# Mutating a nanobody against Immunity protein 22

Target, Immunity protein 22 from Bacillota (possibly one domain of it): MKTYYVWIGTFEECDFEEYWDNETYENETELWKKGQRAKPGEDLKCGFCKEMGLEEFDKKDFWFSVRTSLCNTRELAKDYIADLDEFERKCKEKGILEGNVIWGVSVDDFPDLEPEACGSMAYVGEVEC

Starting nanobody: ELQLVESGGGLVQAGGSLTVSCAASGFEEVILRMGWSRQAPGKERELVAGIRYNGRANYADTVKGRFTISRDNAKNTLYLQMNSLKPEDTAMYYCARDDPYGGGPGNEPYWGQGTQVTVSG

This is the structural model for those sequences.
Amino acid sequence: MKTYYVWIGTFEECDFEEYWDNETYENETELWKKGQRAKPGEDLKCGFCKEMGLEEFDKKDFWFSVRTSLCNTRELAKDYIADLDEFERKCKEKGILEGNVIWGVSVDDFPDLEPEACGSMAYVGEVEC
Amino acid sequence: ELQLVESGGGLVQAGGSLTVSCAASGFEEVILRMGWSRQAPGKERELVAGIRYNGRANYADTVKGRFTISRDNAKNTLYLQMNSLKPEDTAMYYCARDDPYGGGPGNEPYWGQGTQVTVSG
């Protein structure tokens, strides 16, 4: 089991792809390092990297689920979170009732992340998965 | 239960056209990325085309300009229009939920059983 920073949000489905997928920025960065392209601007970063001040993160360091409709927090978390009762309690304490996206980022790989800096999703807490 | 069901395969003459389809059912999650792979006898499986939820597509060089991938998000259905078919396109064609992130449950790769396309001539 690993511990993750966990957020819940509500997105139009295609909007979430642009929020997490940093591939374009990272590819242009590699071409710039090779002398083949100009340095990419910050506007090419995915939404998460912009909000958190990151250049990149490894795909192995996170997980997510996007549901076809809004779900309560327990339903959204059911396949990802070890203790659903505790998770639901944390959500209720913060007034987080529903969403269609749940997102986890590895605490061990990002020990200095400031999860409350995320403006696009509600931060639940550090959670064992 | 989760299912990816391919259909539309068959025998076609070289130079002809064929559309294969994939119906996805039982998924509670949005399938952000889908794709087609193929495997000919004695060959490794190769990526043919991929498509994102927003419609952005990519193609293997061997099919670029001849094949078109598309999806109907409301029907959760994936299509591959294959034109100018060659005998070299003969293969079992597999629909896949392409999940490039080996994370927790619900993000695992998932494949259908395939549909056979045979190009004669």

Numbering is sequential along each chain and follows no antibody scheme. All structures are computed, and each outcome reflects how a structure prediction model scores the variant's interface, with nothing measured.

The target site combines an acidic helical stretch and its neighbours (E13, E17, D21, E23), an aromatic patch (F16, W20, F62, F64), and a strand running from F62 to R67. Target K59, K78 and Y80 also border the binder.

In the starting nanobody, R33 and R52 form salt bridges with the acidic stretch, while E28 pairs with target R67 and K78. Binder V30 hydrogen-bonds to the strand, backbone to backbone, and L32 and Y101 rest on the aromatic patch. Each step mutates the template, meaning the best design so far.

## 1. Y101→W and G106→I

These two CDR3 mutations leave the score about level, so the template stays. Binder Y101 lies against target W20, K59, F62 and F64, whereas W101 only grazes W63 and F64. Binder I106 finds no stable partner, and P105 and N107 lose their hydrogen bonds. Binder P100 gains contact with target W20 and F62, and D99 with F64, which may offset the losses.

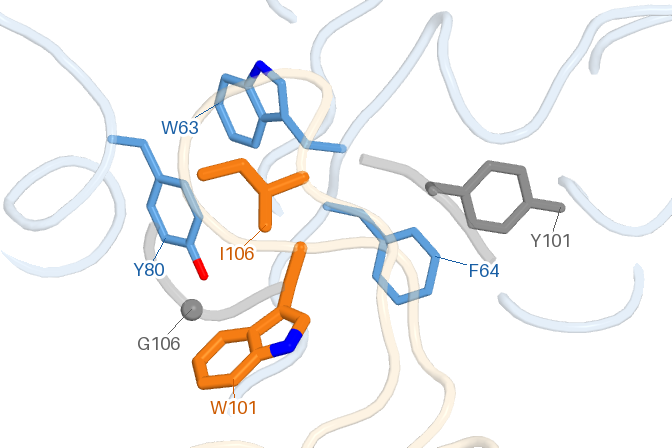
Y101→W and G106→I near target W63, F64 and Y80, with the old binder laid onto the new pose, old side chains gray, new ones orange and target residues blue. The close-ups each come from a single predicted structure, whose polar contacts are dashed; the discussion ignores those that don't recur across predictions.

## 2. L32→A and P105→Y

With L32→A in CDR1 and P105→Y in CDR3, the variant scores below the template and is dropped. Binder L32 normally touches target F64, while P105 meets target D79 and Y80. The model cannot place the variant reliably. Less hydrophobic bulk or the loss of proline's rigidity could be responsible.

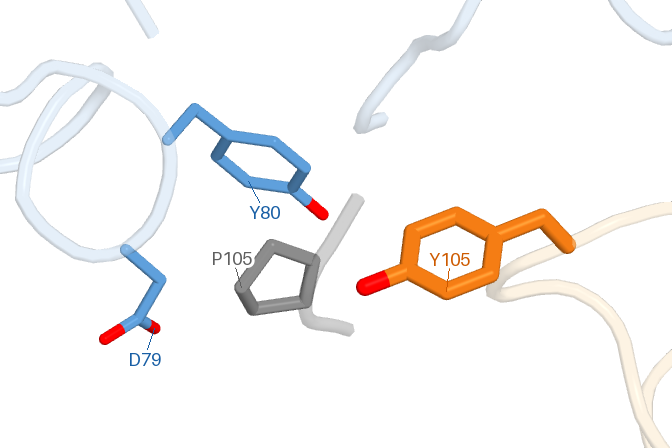
P105→Y beside target D79 and Y80, with the variant laid onto the earlier design's pose.

## 3. Y53→D

The modelled interface deteriorates with this CDR2 mutation, and Y53 stays. Its ring lies against target E13 and C14. The variant's pose is uncertain, but aspartate plausibly gives up that packing and brings negative charge to an already acidic surface.

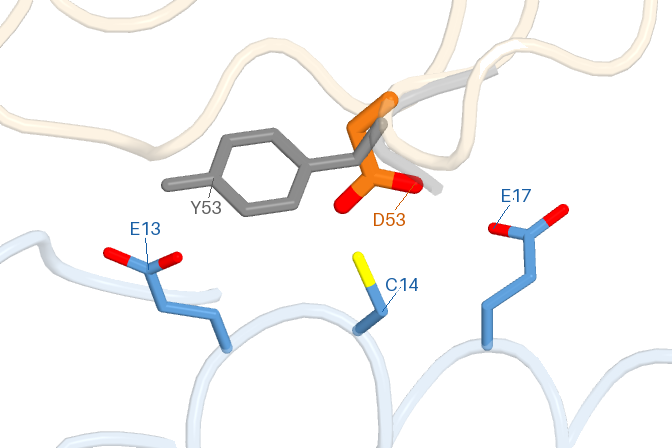
Y53→D near target E13, C14 and E17.

## 4. V30→I

Adding a carbon at this CDR1 position makes little difference to the score, and the template keeps valine. The backbone hydrogen bond to target V66 survives, while the side chain trades target E13 for R67. Binder P100 gains contact with target W20, but P105 and N107 lose hydrogen bonds. Either β-branched residue seems to suit the strand pairing.

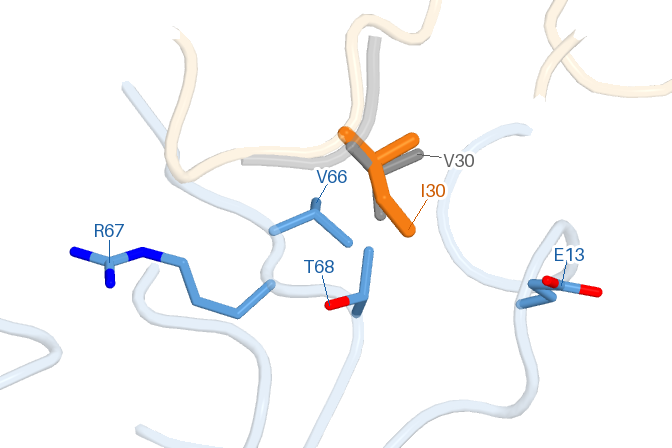
V30→I among target E13, V66, R67 and T68.

## 5. E29→L and Y101→F

This pair, in CDR1 and CDR3, scores far below the template and is discarded. Binder E29 hydrogen-bonds to target S65 and Y80, which a leucine side chain cannot do, while F101 keeps the ring and loses only a hydroxyl. Position 29 is the likelier cause on chemical grounds, but there is no dependable pose and neither mutation is isolated.

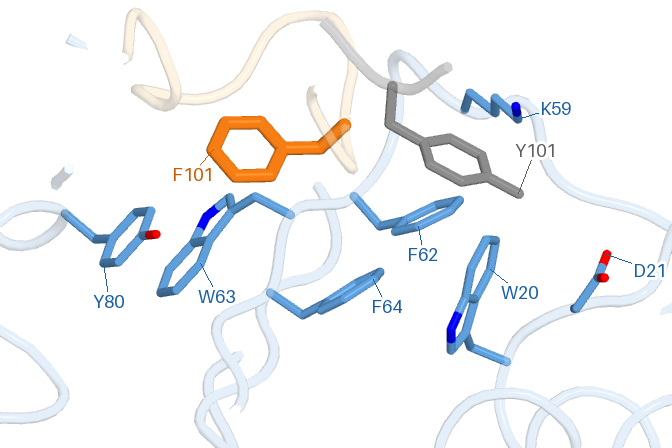
Y101→F with nearby target residues including W20, K59, F62 and F64.

## 6. V30→Y and N107→M

Combining V30→Y in CDR1 with N107→M in CDR3 scores below the template, which stands. Binder Y30 keeps the backbone bond to target V66, and M107 lies on target W63 and F64 in place of a hydrogen bond. Elsewhere, binder E28 loses its salt bridge to target K78, and P105 its bond to Y80. The added packing may not repay the lost polar contacts.

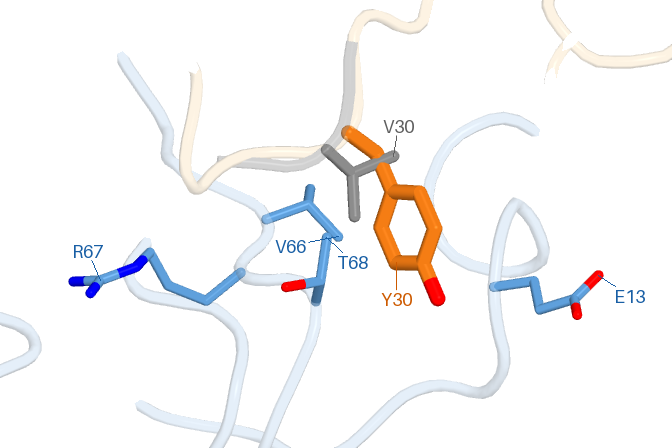
V30→Y beside target E13, V66, R67 and T68.

## 7. N54→I

Isoleucine at this CDR2 position scores below the template and is not kept. Binder N54 only brushes target C14, whereas I54 packs against it. The contacts do not explain the decline.

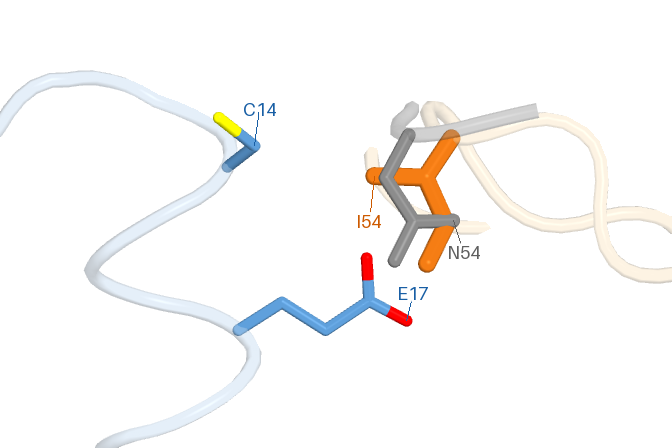
N54→I near target C14 and E17.

## 8. Y101→S and G106→L

With these two CDR3 mutations the modelled interface improves, and both enter the template. Binder S101 only skims target W63, L106 has no consistent partner, and P105 and N107 lose their hydrogen bonds. The new contacts appear in CDR1, where L32 now reaches target E13, F16 and E17.

The altered CDR3 may let the binder settle closer to the helix. Step 1 also gives up the tyrosine's contacts without a penalty, so they seem replaceable, but neither mutation here can take sole credit.

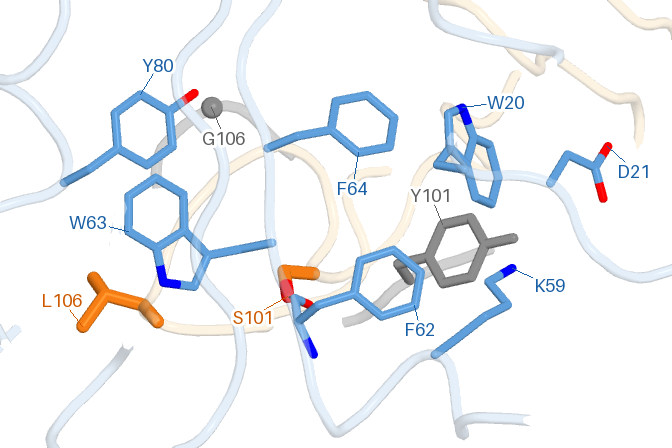
Y101→S and G106→L with target residues including W20, W63, F64 and Y80.

## 9. L32→F

This CDR1 mutation scores above the template and is carried forward. Binder F32 retains leucine's contacts with target E13, F16, E17 and F64, and extends to W20 and V66. The larger, flat side chain probably fills the aromatic patch between helix and strand more completely. Binder G102 also gains backbone hydrogen bonds to target Y4 and F62, and N54 meets target E17.

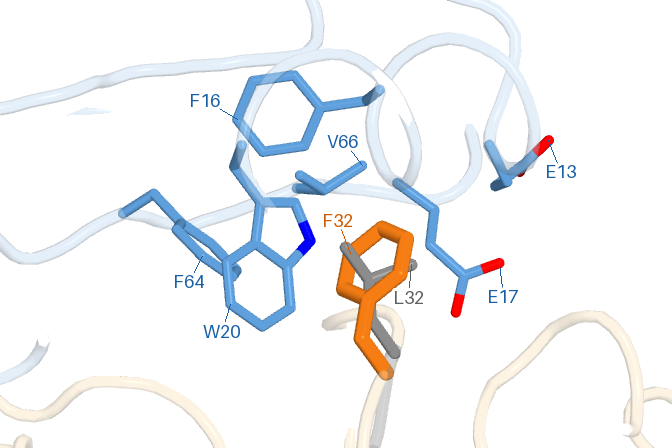
L32→F among target E13, F16, E17, W20, F64 and V66.

## 10. P105→R

The modelled interface deteriorates sharply with this CDR3 mutation, so proline stays. Binder P105 rests on target Y80, while R105 holds no lasting contact. Binder P100 also loses target K59, and G102 its bond to Y4. Proline may both supply a surface for the aromatic ring and hold the loop in shape.

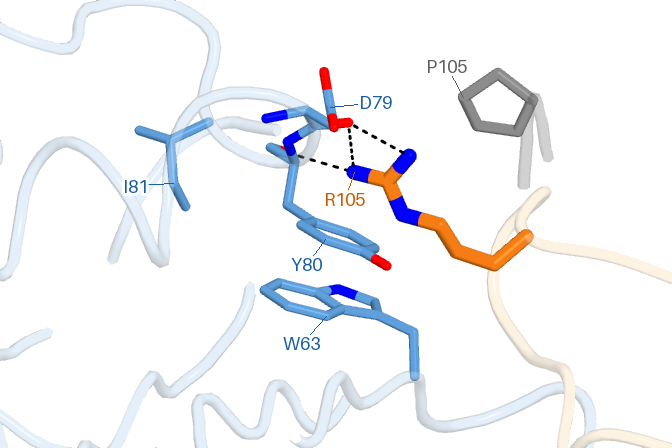
P105→R near target W63, D79, Y80 and I81, with the old binder laid onto the new pose.

## 11. G103→D

Aspartate at this CDR3 position scores on a par with the template and is not adopted. Binder G103 lightly touches target Y4 and K60, whereas D103 forms a salt bridge with target K2. Binder R56 gains a hydrogen bond to target T24, and G102 loses its bond to Y4. A peripheral charge pair may add little, since water competes for both partners.

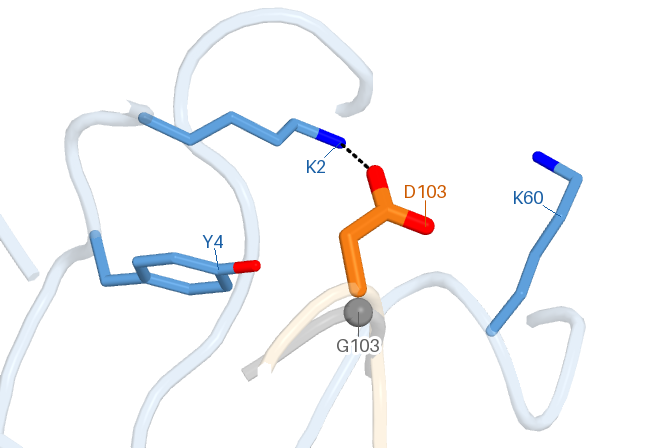
G103→D near target K2, Y4 and K60.

## 12. E29→D

Shortening this CDR1 acid improves the modelled interface, and D29 joins the template. It keeps the hydrogen bond to target S65 and gives up the one to Y80. Its neighbour E28 gains a salt bridge with target K78, though it also approaches the like-charged D79, and binder G102 loses its bond to target Y4. The shorter side chain may seat CDR1 more favorably against the target's basic residues.

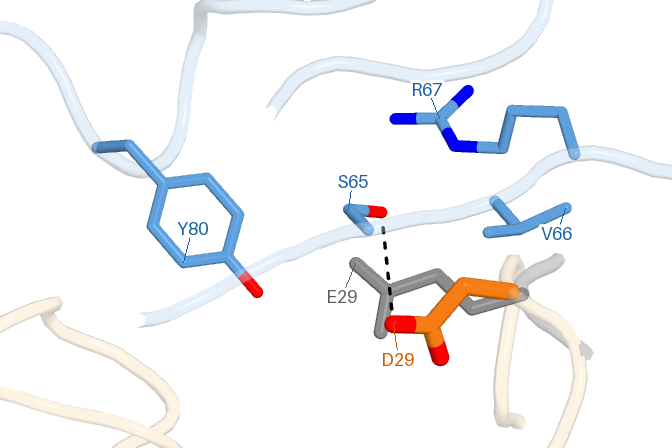
E29→D beside target S65, V66, R67 and Y80.

## 13. P105→R

On the template that now carries D29, this CDR3 mutation scores far below proline and is again dropped. The contact with target Y80 disappears, the pose shifts, and R105 merely grazes target D58 and K59. Binder D29 loses its bond to target S65, and N54 its packing against E17. The repeat strengthens the inference that P105 helps position the binder.

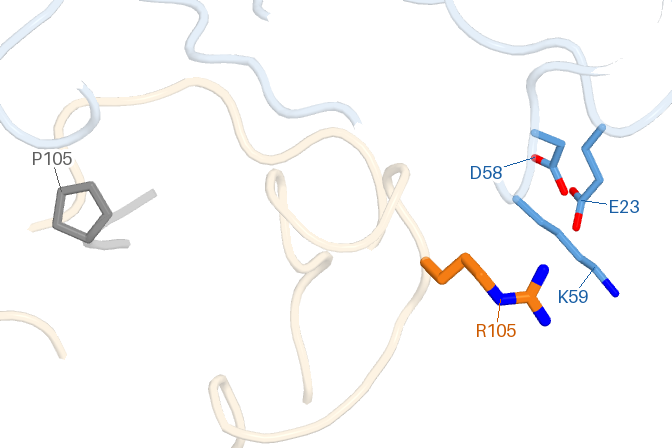
P105→R near target E23, D58 and K59, with the old binder laid onto the new pose.

## 14. R56→H and P100→L

With R56→H in CDR2 and P100→L in CDR3, the modelled interface deteriorates greatly, and the template is unchanged. Binder R56 hydrogen-bonds to target T24. Binder P100 nestles against target W20, K59, F62 and F64, the surface that Y101 covers in the starting design. No trustworthy pose emerges. Disturbing the proline's fit is a plausible cause, but histidine may contribute too.

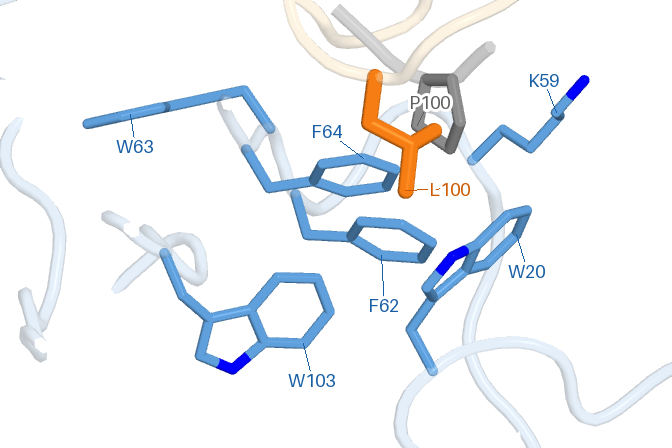
P100→L among target W20, K59, F62, W63 and F64.

## 15. F32→L

Restoring leucine in CDR1 scores below the template, so F32 remains. Binder L32 still touches target F16, W20 and F64 but no longer reaches E17 or V66. In CDR2, Y53 and N54 lose backbone hydrogen bonds to target E17, and Y53 leaves C14. This agrees with step 9 and suggests that the ring also helps seat the neighbouring loop.

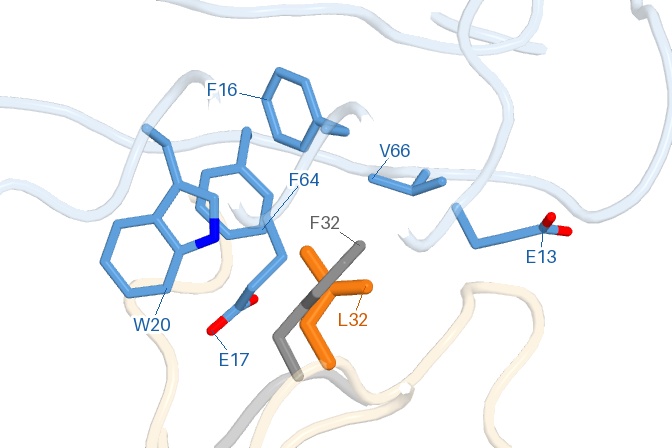
F32→L among target E13, F16, E17, W20, F64 and V66.

## 16. D29→F and D98→W

Replacing these acids in CDR1 and CDR3 with aromatic residues scores far below the template, and neither mutation is kept. Binder D29 hydrogen-bonds to target S65, and D98 holds target K59 through a salt bridge and a backbone hydrogen bond. The variant cannot be placed with confidence. Lost polar contacts or added bulk at either position could account for the result.

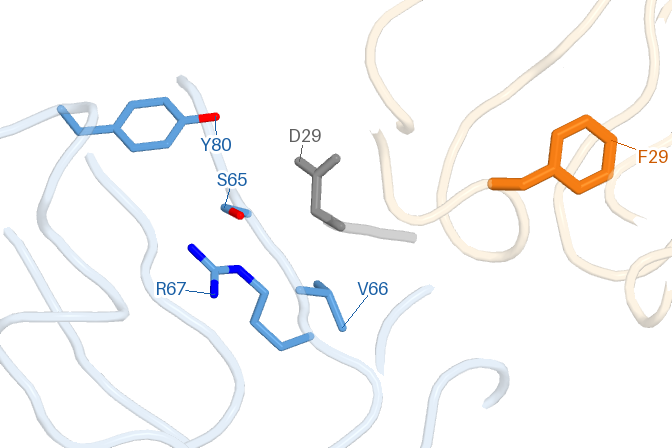
D29→F near target S65, V66, R67 and Y80, with the variant laid onto the earlier design's pose.

## The resulting design

The best design carries E29→D, L32→F, Y101→S and G106→L. It scores far above the starting nanobody, and its interface is predicted with confidence.

Final sequence: ELQLVESGGGLVQAGGSLTVSCAASGFEDVIFRMGWSRQAPGKERELVAGIRYNGRANYADTVKGRFTISRDNAKNTLYLQMNSLKPEDTAMYYCARDDPSGGGPLNEPYWGQGTQVTVSG

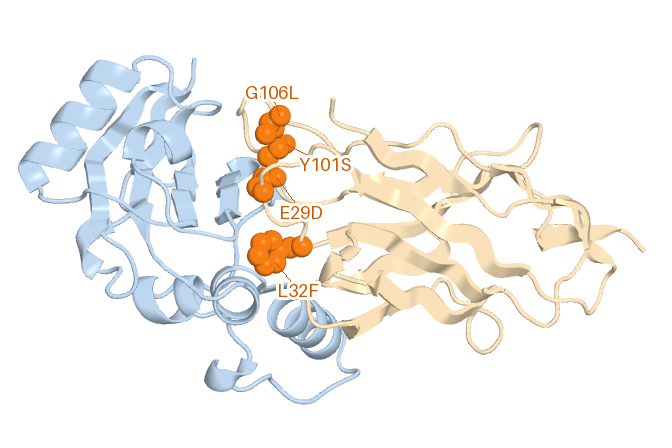
The whole final complex, with the target pale blue, the binder pale orange and the side chains that differ from the start as orange spheres.

## What this target wants from a binder

The predictions favor close packing on the target's aromatic patch. Phenylalanine at binder position 32 is well supported, scoring above leucine in both directions of the swap. Binder P100 covers the adjoining surface, and P105 rests on target Y80. Binder S101 and L106 are favored as a pair, with L106 touching target D79 in the final model.

Along the target strand, the predictions favor a short acid at binder position 29, bonded to target S65, and valine or isoleucine at 30, with its backbone paired to target V66. Against the helix, they prefer binder Y53 to aspartate and N54 to isoleucine.

Complementary charges surround this core. Binder R33 and R52 face target D21 and E23, binder E28 faces target R67 and K78, and binder D98 faces target K59. None of these is mutated alone, so their value is inferred from the models.

The single mutations to avoid are arginine at binder position 105, aspartate at 53, isoleucine at 54 and leucine at 32. Pairs that make position 29 hydrophobic or replace P100 score far lower, although the blame cannot be divided. An extra contact does not guarantee stronger predicted binding, so each mutation is best judged by what happens across all three loops.